Client: The target is a CinA domain protein from Actinomycetes, with this sequence: MSSEEIAEQIAGLATRVVADGTAQGFTVAVAESLTGGLLAAAITSVPGASNVFRGSVTAYATDIKASVLGVDADLLAREGAVHPEVARQMADGVRRLFGATVGLATTGVAGPTEQDGKPVGLVYVGYASSAREVASSAEELHLDGDREAIRAQAVLRALSLVFSRPDPEA
The binder is a nanobody, which starts as: QVQLQESGGGLVQPGGSLRLSCAASGSISSIFDMGWYRQAPGKQRELVAAIFSGGSANYADSVKGRFTISRDNAKNTVYLQMNSLKPEDTAVYYCTALTLEDPIQYWGQGTQVTVSS

This is the structural model for those sequences.
């Protein structure tokens, strides 16, 4: 997928997140590591984002994931920041911090070099919701390309999780 | 103002196929993407597929490999080819179109798809 195609999809999905959140009454908060604020920027670029977007944390340093988002410090010490349970806890932590319906999280290795023995392109996107019995999850990604491409693909996949989330029972 | 007209819904047996069409008319020059949502009884409306002006497509995980969205730009028409249909695909399918500048999402009236033996 070209950089132009990724950017087009990001703009479209971010706009749909704001439209659906406004219509259905859900809100979103975002925790970012490798994407550095790009996911929040994608959402806030949409007119009307304030109806949906509650806020974000760029939790770039590992210890900030614990102190700000409540990620388990022993988990971080044992597994490092690039781990599915870390992504899940980041999403749940940011959701709680901002009082949002949905939390999204990104953590992973954008490159150019490995991190904590993890290869470039290994990314986890986290999802959490207050509306469900199964409240949170993480998805493992193996992304190709340079740093910019990996970060953009992570943004795109995190946005798409809003639409793939399981519905609560009526 | 944009008007969307869906067609192609109906009753089909599990494992069958349907092709939905959606024609856009009116003030269509600013349409950025078109797509399909579905809503099953008692469920929230979910995005099924979207196709962007550049031709790339995005799919819900539940339909990847079974559904294909395509667009005929000359006709301002989007298609959803639905293969290997399952009872859980039963829903009202809504065509949508999205503009970017003052973002507005337009909706069709919906077409029923029922997958039942």
């Amino acid at each position: 997928m070209s950089s132009e195609e990724i950017a087009e999809q990001i703009a479209g999905l971010a706009t749909r997140v704001v439209a659906d959140g406004t219509a259905q009454g859900f809100t979103v908060a975002v925790a970012e590591s490798l994407t550095g604020g790009l996911l929040a920027a994608a959402i806030t670029s949409v007119p009307g984002a304030s109806n949906v977007f509650r806020g974000s944390v760029t939790a770039y340093a590992t210890d900030i994931k614990a102190s700000v988002l409540g990620v388990d410090a022993d988990l971080l010490a044992r597994e490092g920041a690039v781990h599915p349970e870390v992504a899940r806890q980041m999403a749940d932590g940011v959701r709680r911090l901002f009082g949002a319906t949905v939390g999204l999280a990104t953590t992973g290795v954008a490159g150019p070099t490995e991190q904590d023995g993890k290869p470039v392109g290994l990314v986890y996107v986290g999802y959490a919701s207050s509306a469900r019995e199964v409240a949170s999850s993480a998805e493992e990604l193996h992304l190709d390309g340079d740093r910019e491409a990996i970060r953009a693909q992570a943004v795109l996949r995190a946005l798409s999780l809003v639409f793939s989330r399981p519905d609560p029972e009526a | 103002q944009v008007q969307l007209q869906e067609s192609g819904g109906g009753l089909v047996q599990p494992g069958g196929s349907l092709r939905l069409s959606c024609a856009a008319s009116g003030s269509i020059s600013s349409i950025f993407d078109m797509g399909w949502y579905r809503q099953a009884p008692g469920k929230q409306r979910e995005l099924v597929a979207a196709i962007f002006s550049g031709g790339s497509a995005n799919y819900a995980d539940s339909v990847k490999g079974r559904f294909t969205i395509s667009r005929d730009n000359a006709k301002n028409t989007v298609y959803l080819q639905m293969n290997s249909l399952k009872p859980e695909d039963t829903a009202v399918y809504y065509c949508t179109a999205l503009t970017l500048e003052d973002p507005i999402q337009y909706w069709g009236q919906g077409t029923q798809v029922t997958v039942s033996s």
Where does it sit, and how solid is the evidence?

Consultant: Every structure and outcome here is computed; the binding labels are predictions of interface quality, and no experiment stands behind them. Residues are numbered sequentially along each chain, not by an antibody scheme. In the starting model, the nanobody lies mainly against a target helix running from E8 to D20, and also reaches target P47 and the stretch from R157 to S164. From CDR1, binder F32 packs on target E8, A11 and G12, while binder D33 forms a salt bridge with target R16. From CDR2, binder F52 packs on target E8, Q9 and G12, with binder S53 and S56 hydrogen-bonding to target E8 and Q9. From CDR3, binder L98 and P103 pack around target T15. In the framework, binder Y37 and L47 meet target R16, and binder D61 pairs with target R157.

Client: The first round joins two CDR2 mutations, S53T/S56R. What happens?

Consultant: The pair is predicted to diminish binding sharply, so the starting design remains the running best. Binder S53 and S56 hydrogen-bond to target E8 and Q9, and with both replaced the model no longer settles on a dependable placement. Arginine is much larger than serine, so crowding at 56 is a possible reason, but the round can't separate the two mutations.

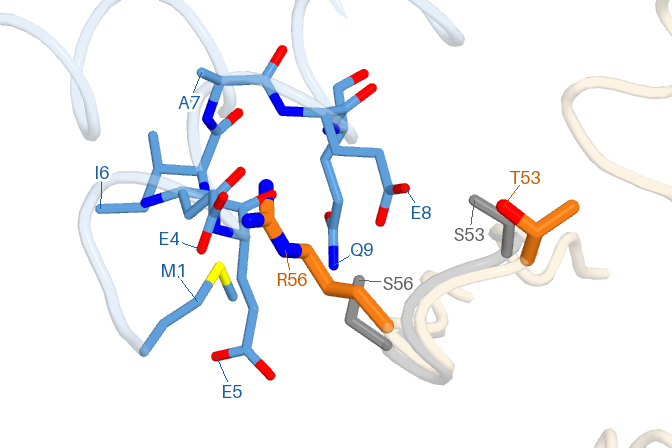
Binder mutations S53T and S56R laid onto the earlier pose, with old side chains in gray, new ones in orange and target residues, including E5, E8 and Q9, in blue. Throughout, dashed lines are the polar contacts of just the one model drawn; the description keeps to bonds found in a majority of the models.

Client: Next is N58T alone, at the end of CDR2. Stronger or weaker?

Consultant: It is expected to be a weaker binder, by a plain margin, and is not kept. Binder N58 only grazes target Q9, L13 and S160; T58 keeps just a light touch on L13. The smaller side chain probably reaches less of the target.

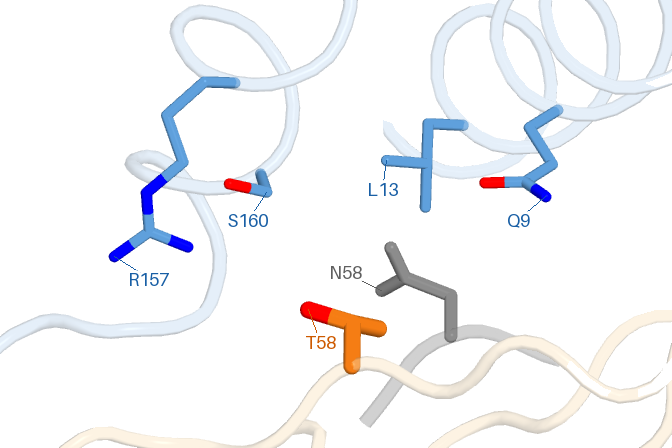
Binder mutation N58T beside target Q9, L13, R157 and S160.

Client: What about F32I/S56A, one mutation in CDR1 and one in CDR2?

Consultant: The modelled interaction gets far weaker, and the running best stands. Binder F32 lays an aromatic ring on target E8, A11 and G12, and S56 hydrogen-bonds to target Q9. Isoleucine has no ring and alanine can't make that side-chain bond, so both changes plausibly cost something. The prediction doesn't say which costs more.

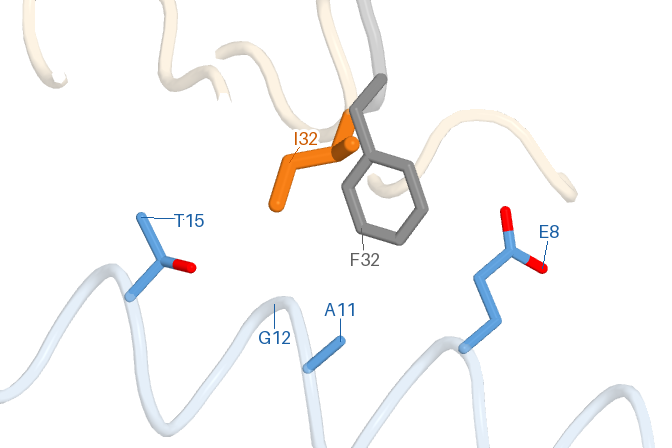
Binder mutation F32I near target E8, A11, G12 and T15.

Client: The following round is G35L/P103I, in CDR1 and CDR3. How does it fare?

Consultant: Binding is predicted to be badly impaired, so neither mutation is carried forward. Binder G35 lies close to target R16 with little contact, and P103 packs on target T15 and P47. Leucine adds bulk where glycine has no side chain, which may be hard to accommodate. The share owed to P103I stays unknown.

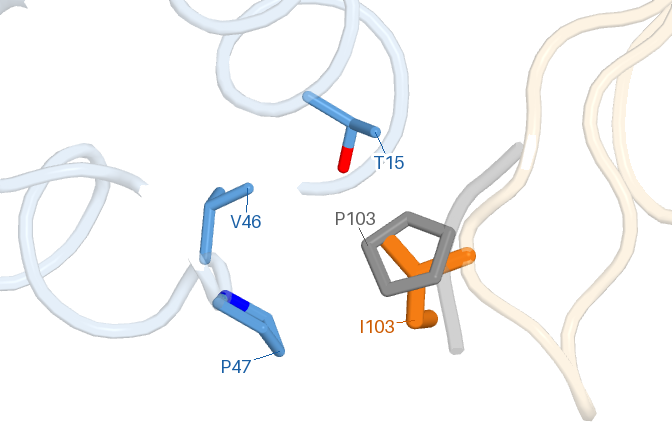
Binder mutation P103I laid onto the earlier pose, near target T15, V46 and P47.

Client: Now F52D by itself, in CDR2. What does the prediction say?

Consultant: This single mutation is expected to make a much weaker binder, and F52 stays. Its ring packs on target E8, Q9 and G12. Aspartate swaps that greasy surface for a negative charge near the acidic target E8, a likely mismatch. With only one mutation in play, the predicted loss belongs to it.

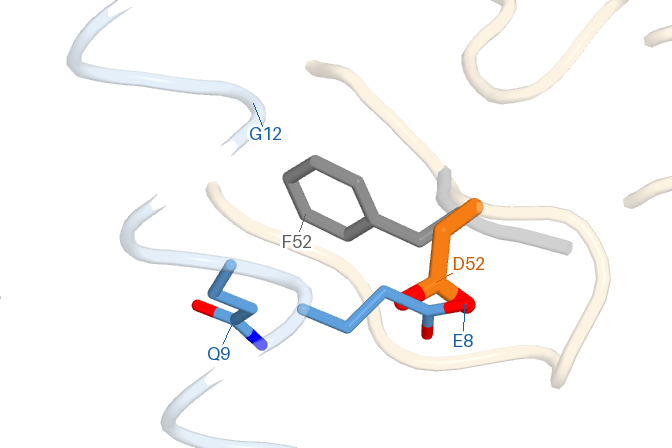
Binder mutation F52D laid onto the earlier pose, near target E8, Q9 and G12.

Client: D33E/P103S keeps the acid in CDR1 and puts a small polar residue in CDR3. Does that pair help or hurt?

Consultant: It hurts: the pair is predicted to impair binding severely, and the running best doesn't change. Binder D33 holds a salt bridge with target R16, while P103 packs on target T15 and P47. Glutamate keeps the charge but is longer, so it may not fit the same space. Serine also gives up proline's greasy surface, and the round leaves the blame undivided.

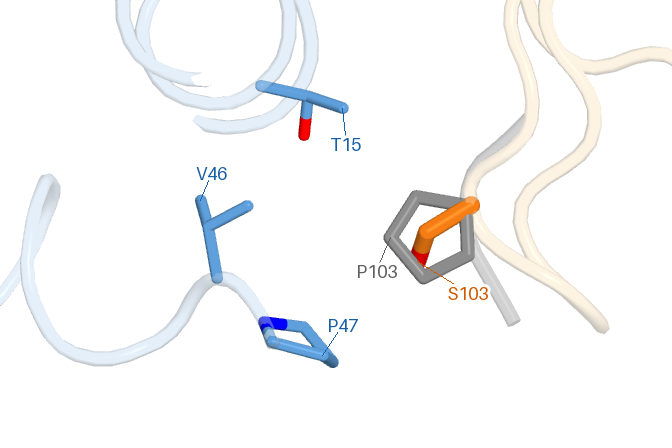
Binder mutation P103S laid onto the earlier pose, near target T15, V46 and P47.

Client: F32W/F52Y keeps both positions aromatic. What is the outcome?

Consultant: Binding is again predicted to diminish sharply, and both phenylalanines remain. In the running best they cover neighbouring parts of the target helix, F32 on A11, F52 on Q9, and both on E8 and G12. Since both replacements are aromatic, a ring alone doesn't seem to be enough; tryptophan's extra size or tyrosine's added polar group may fit poorly.

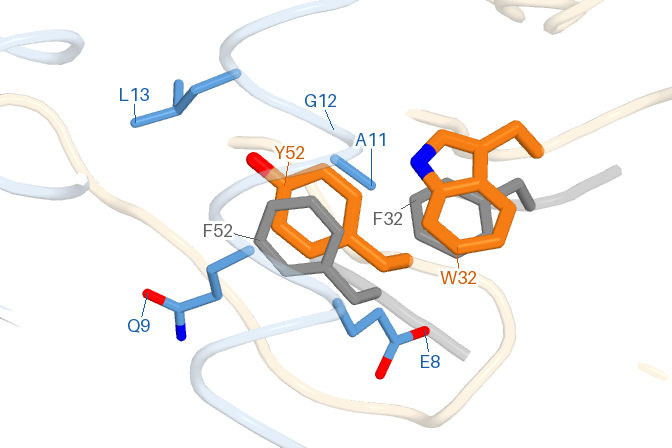
Binder mutations F32W and F52Y near target E8, Q9, A11, G12 and L13.

Client: And F32S/F52L, which removes both rings?

Consultant: The modelled interaction becomes much weaker, so this pair is dropped too. Serine is small and polar, and leucine is greasy but not aromatic. Together they probably give up much of the packing that the two phenylalanines provide on target E8, Q9, A11 and G12. Whether leucine at 52 would be tolerated alone is left open.

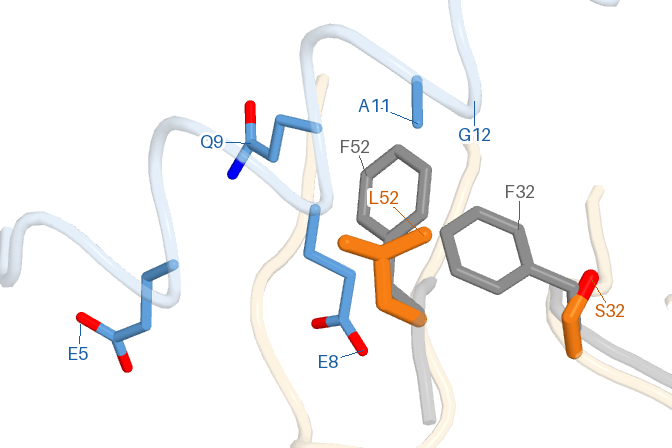
Binder mutations F32S and F52L laid onto the earlier pose, near target E5, E8, Q9, A11 and G12.

Client: F32G/S56I comes next, again spanning CDR1 and CDR2. Which way does it go?

Consultant: Down, and by a large margin: it is expected to be a far weaker binder than the running best, which is retained. Glycine leaves no side chain to cover target E8, A11 and G12, and isoleucine can't replace the hydrogen bond from binder S56 to target Q9. Either loss could matter, and the two aren't tested apart.

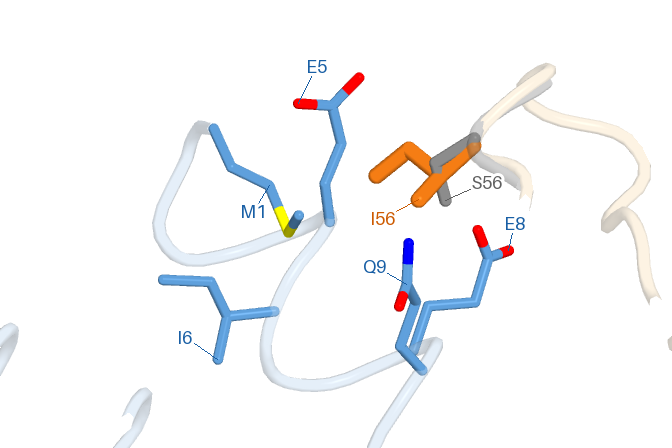
Binder mutation S56I laid onto the earlier pose, near target M1, E5, I6, E8 and Q9.

Client: D33L tests the CDR1 acid alone. What does it do?

Consultant: It is predicted to impair binding heavily, so D33 is kept. The aspartate forms a salt bridge with target R16. Leucine is uncharged and can't form one, which likely leaves the arginine without its partner. Here the predicted loss can be assigned to one mutation.

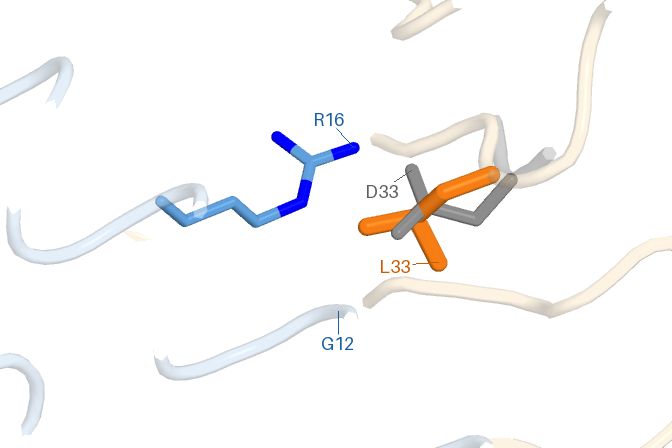
Binder mutation D33L laid onto the earlier pose, near target G12 and R16.

Client: S53H/E101V changes CDR2 and CDR3 together. Better or worse?

Consultant: Much worse, by the prediction, and the running best holds. Binder S53 hydrogen-bonds to target E8, whereas E101 has no steady contact with the target. Histidine's greater size may disturb the contact at 53, but the contacts don't settle how much E101V contributes.

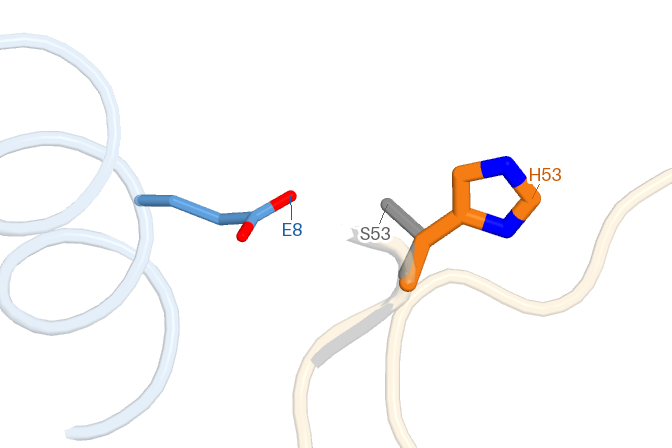
Binder mutation S53H laid onto the earlier pose, near target E8.

Client: Now N58Y/P103Y, which places a tyrosine in CDR2 and another in CDR3. What follows?

Consultant: The pair is predicted to boost binding, and both mutations enter the running best. Where N58 only grazes the target, Y58 packs on target L13 and S160. Y103 keeps proline's packing on target T15 and P47 and adds V46. Larger aromatic side chains probably cover more of the surface at both places, though the gain can't be divided between them.

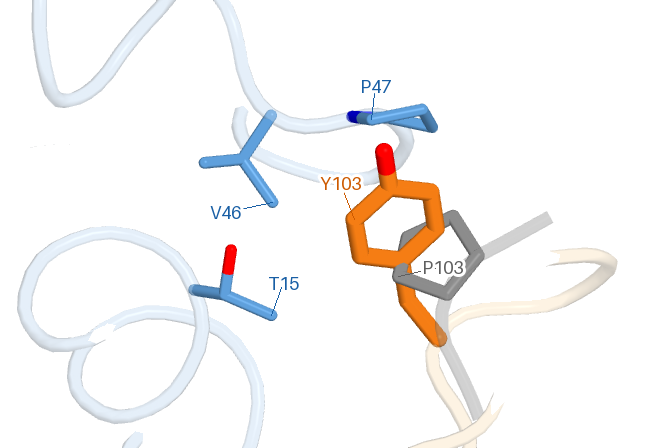
Binder mutation P103Y near target T15, V46 and P47.

Client: From that design, S53N/Y103S changes 103 again. Is the result stronger or weaker?

Consultant: The modelled interaction gets stronger, so N53 and S103 join Y58 in the running best. The contacts show a trade. Binder S53's hydrogen bond to target E8 gives way to a light touch from N53, and Y103's packing is replaced by a hydrogen bond from the S103 side chain to the backbone of target P47. That new bond may help, but the contacts don't fully explain the gain, nor which mutation brings it.

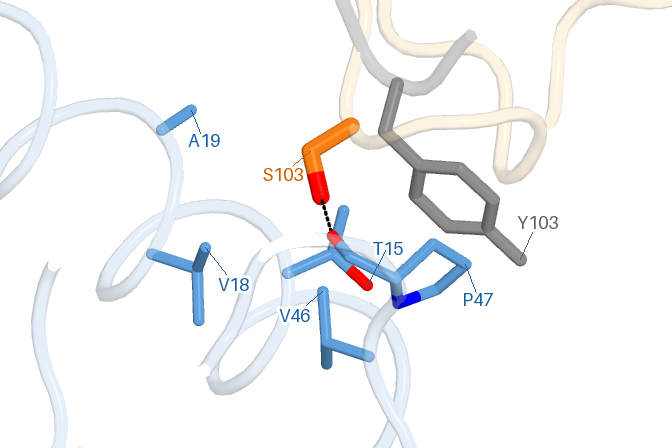
Binder mutation Y103S near target T15, V18, A19, V46 and P47.

Client: T99N is a single mutation in CDR3. Does it matter?

Consultant: It does: T99N is predicted to improve binding and is carried forward. Yet residue 99 only brushes target T15 both before and after. Elsewhere, binder F52 gains packing on target L13, while F32 loses its packing on G12 and D33 its salt bridge with R16. These contacts don't explain the improvement.

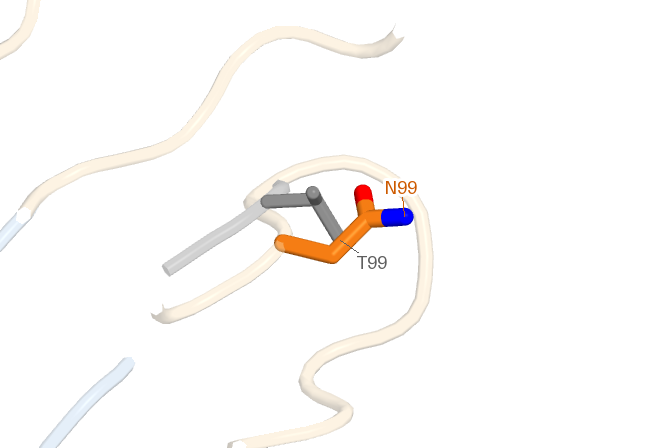
Binder mutation T99N, with no target residue close enough to be drawn.

Client: What does M34W/L98Q do to this design?

Consultant: It is expected to be a far weaker binder, so both mutations are left out. Binder L98 packs on target T15 and R16, but Q98 makes only light contact there and with A19. W34 stays as marginal to R16 as M34 is. The pose also shifts, and binder F52 loses its packing on target L13. Putting polar glutamine in place of greasy leucine is a plausible cause, though M34W isn't ruled out.

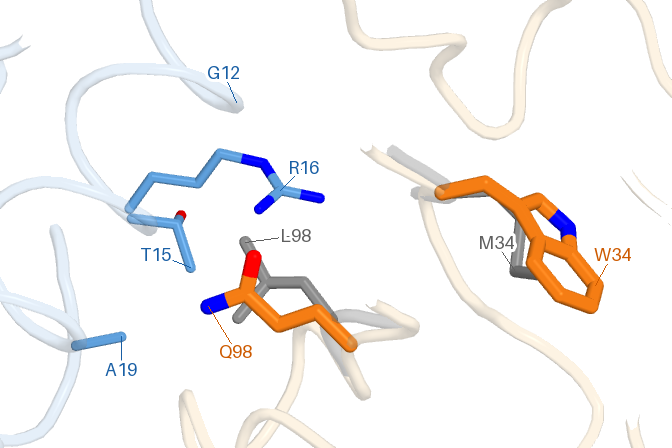
Binder mutations M34W and L98Q near target G12, T15, R16 and A19.

Client: And G35S alone, in CDR1?

Consultant: Binding is predicted to diminish, plainly though not drastically, and G35 remains. S35 gains a hydrogen bond to target R16, and the backbone of binder S56 gains one to target E8, but binder Y37 loses its own to R16. The added side chain may disturb a tight spot; the contact changes alone don't account for the loss.

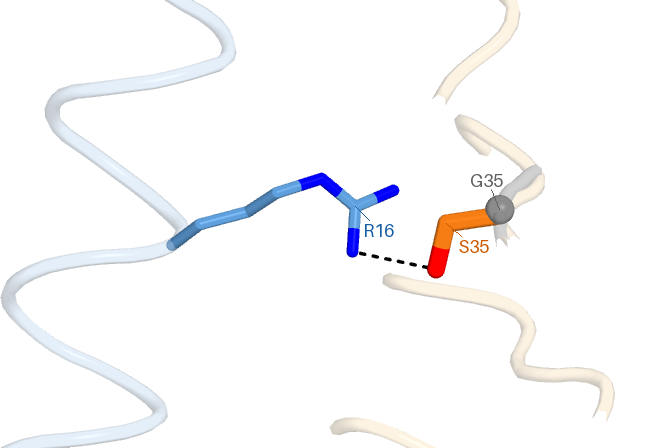
Binder mutation G35S near target R16.

Client: Which design is best overall, and what is its sequence?

Consultant: The best is the one that takes in T99N. It differs from the start by S53N/N58Y/T99N/P103S and is predicted to be a far stronger binder than the starting design. Its sequence is: QVQLQESGGGLVQPGGSLRLSCAASGSISSIFDMGWYRQAPGKQRELVAAIFNGGSAYYADSVKGRFTISRDNAKNTVYLQMNSLKPEDTAVYYCTALNLEDSIQYWGQGTQVTVSS

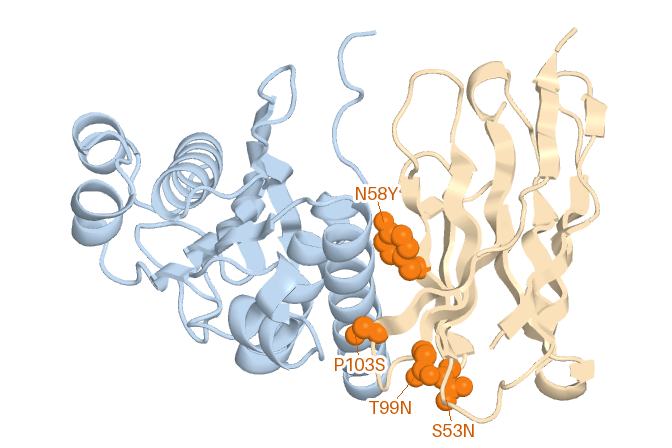
The whole final complex, with the target in pale blue, the binder in pale orange and the side chains that differ from the start as orange spheres.

Client: What does this target want from a binder?

Consultant: The predictions favor greasy side chains along the target helix. Binder F52 packs on E8, Q9, G12 and L13; aspartate there is sharply worse alone, while leucine and tyrosine fail only in pairs with F32 mutations. F32 itself is best left alone, though its replacements are never tested singly. Binder L98 and L100 pack on T15, and glutamine at 98 appears in a failed pair. At 58, a large aromatic looks better than a small threonine, with the caution that N58Y arrives alongside P103Y.

Around target R16, binder Y37, T96 and Q105 supply hydrogen bonds. An acid at 33 also seems worth keeping, since D33L alone is sharply worse in the starting design, although the final model no longer shows that salt bridge. Glycine suits 35: serine alone weakens the prediction, and leucine sits in a failed pair. At the edges, opposite charges matter, with binder D61 meeting target R157 and binder K43 meeting target D167.

Serine at 56 hydrogen-bonds to target E8 and Q9, and arginine, alanine and isoleucine there all occur in failed pairs. Position 53 accepts asparagine in an improved pair, while threonine and histidine appear in failed ones. Position 103 is less clear: tyrosine and then serine come with gains, yet serine also features in the failed pair with D33E. T99N helps by itself, for reasons the contacts don't reveal.

What to avoid, then, is a charge in place of F52, the loss of the acid at 33, and added bulk at 35.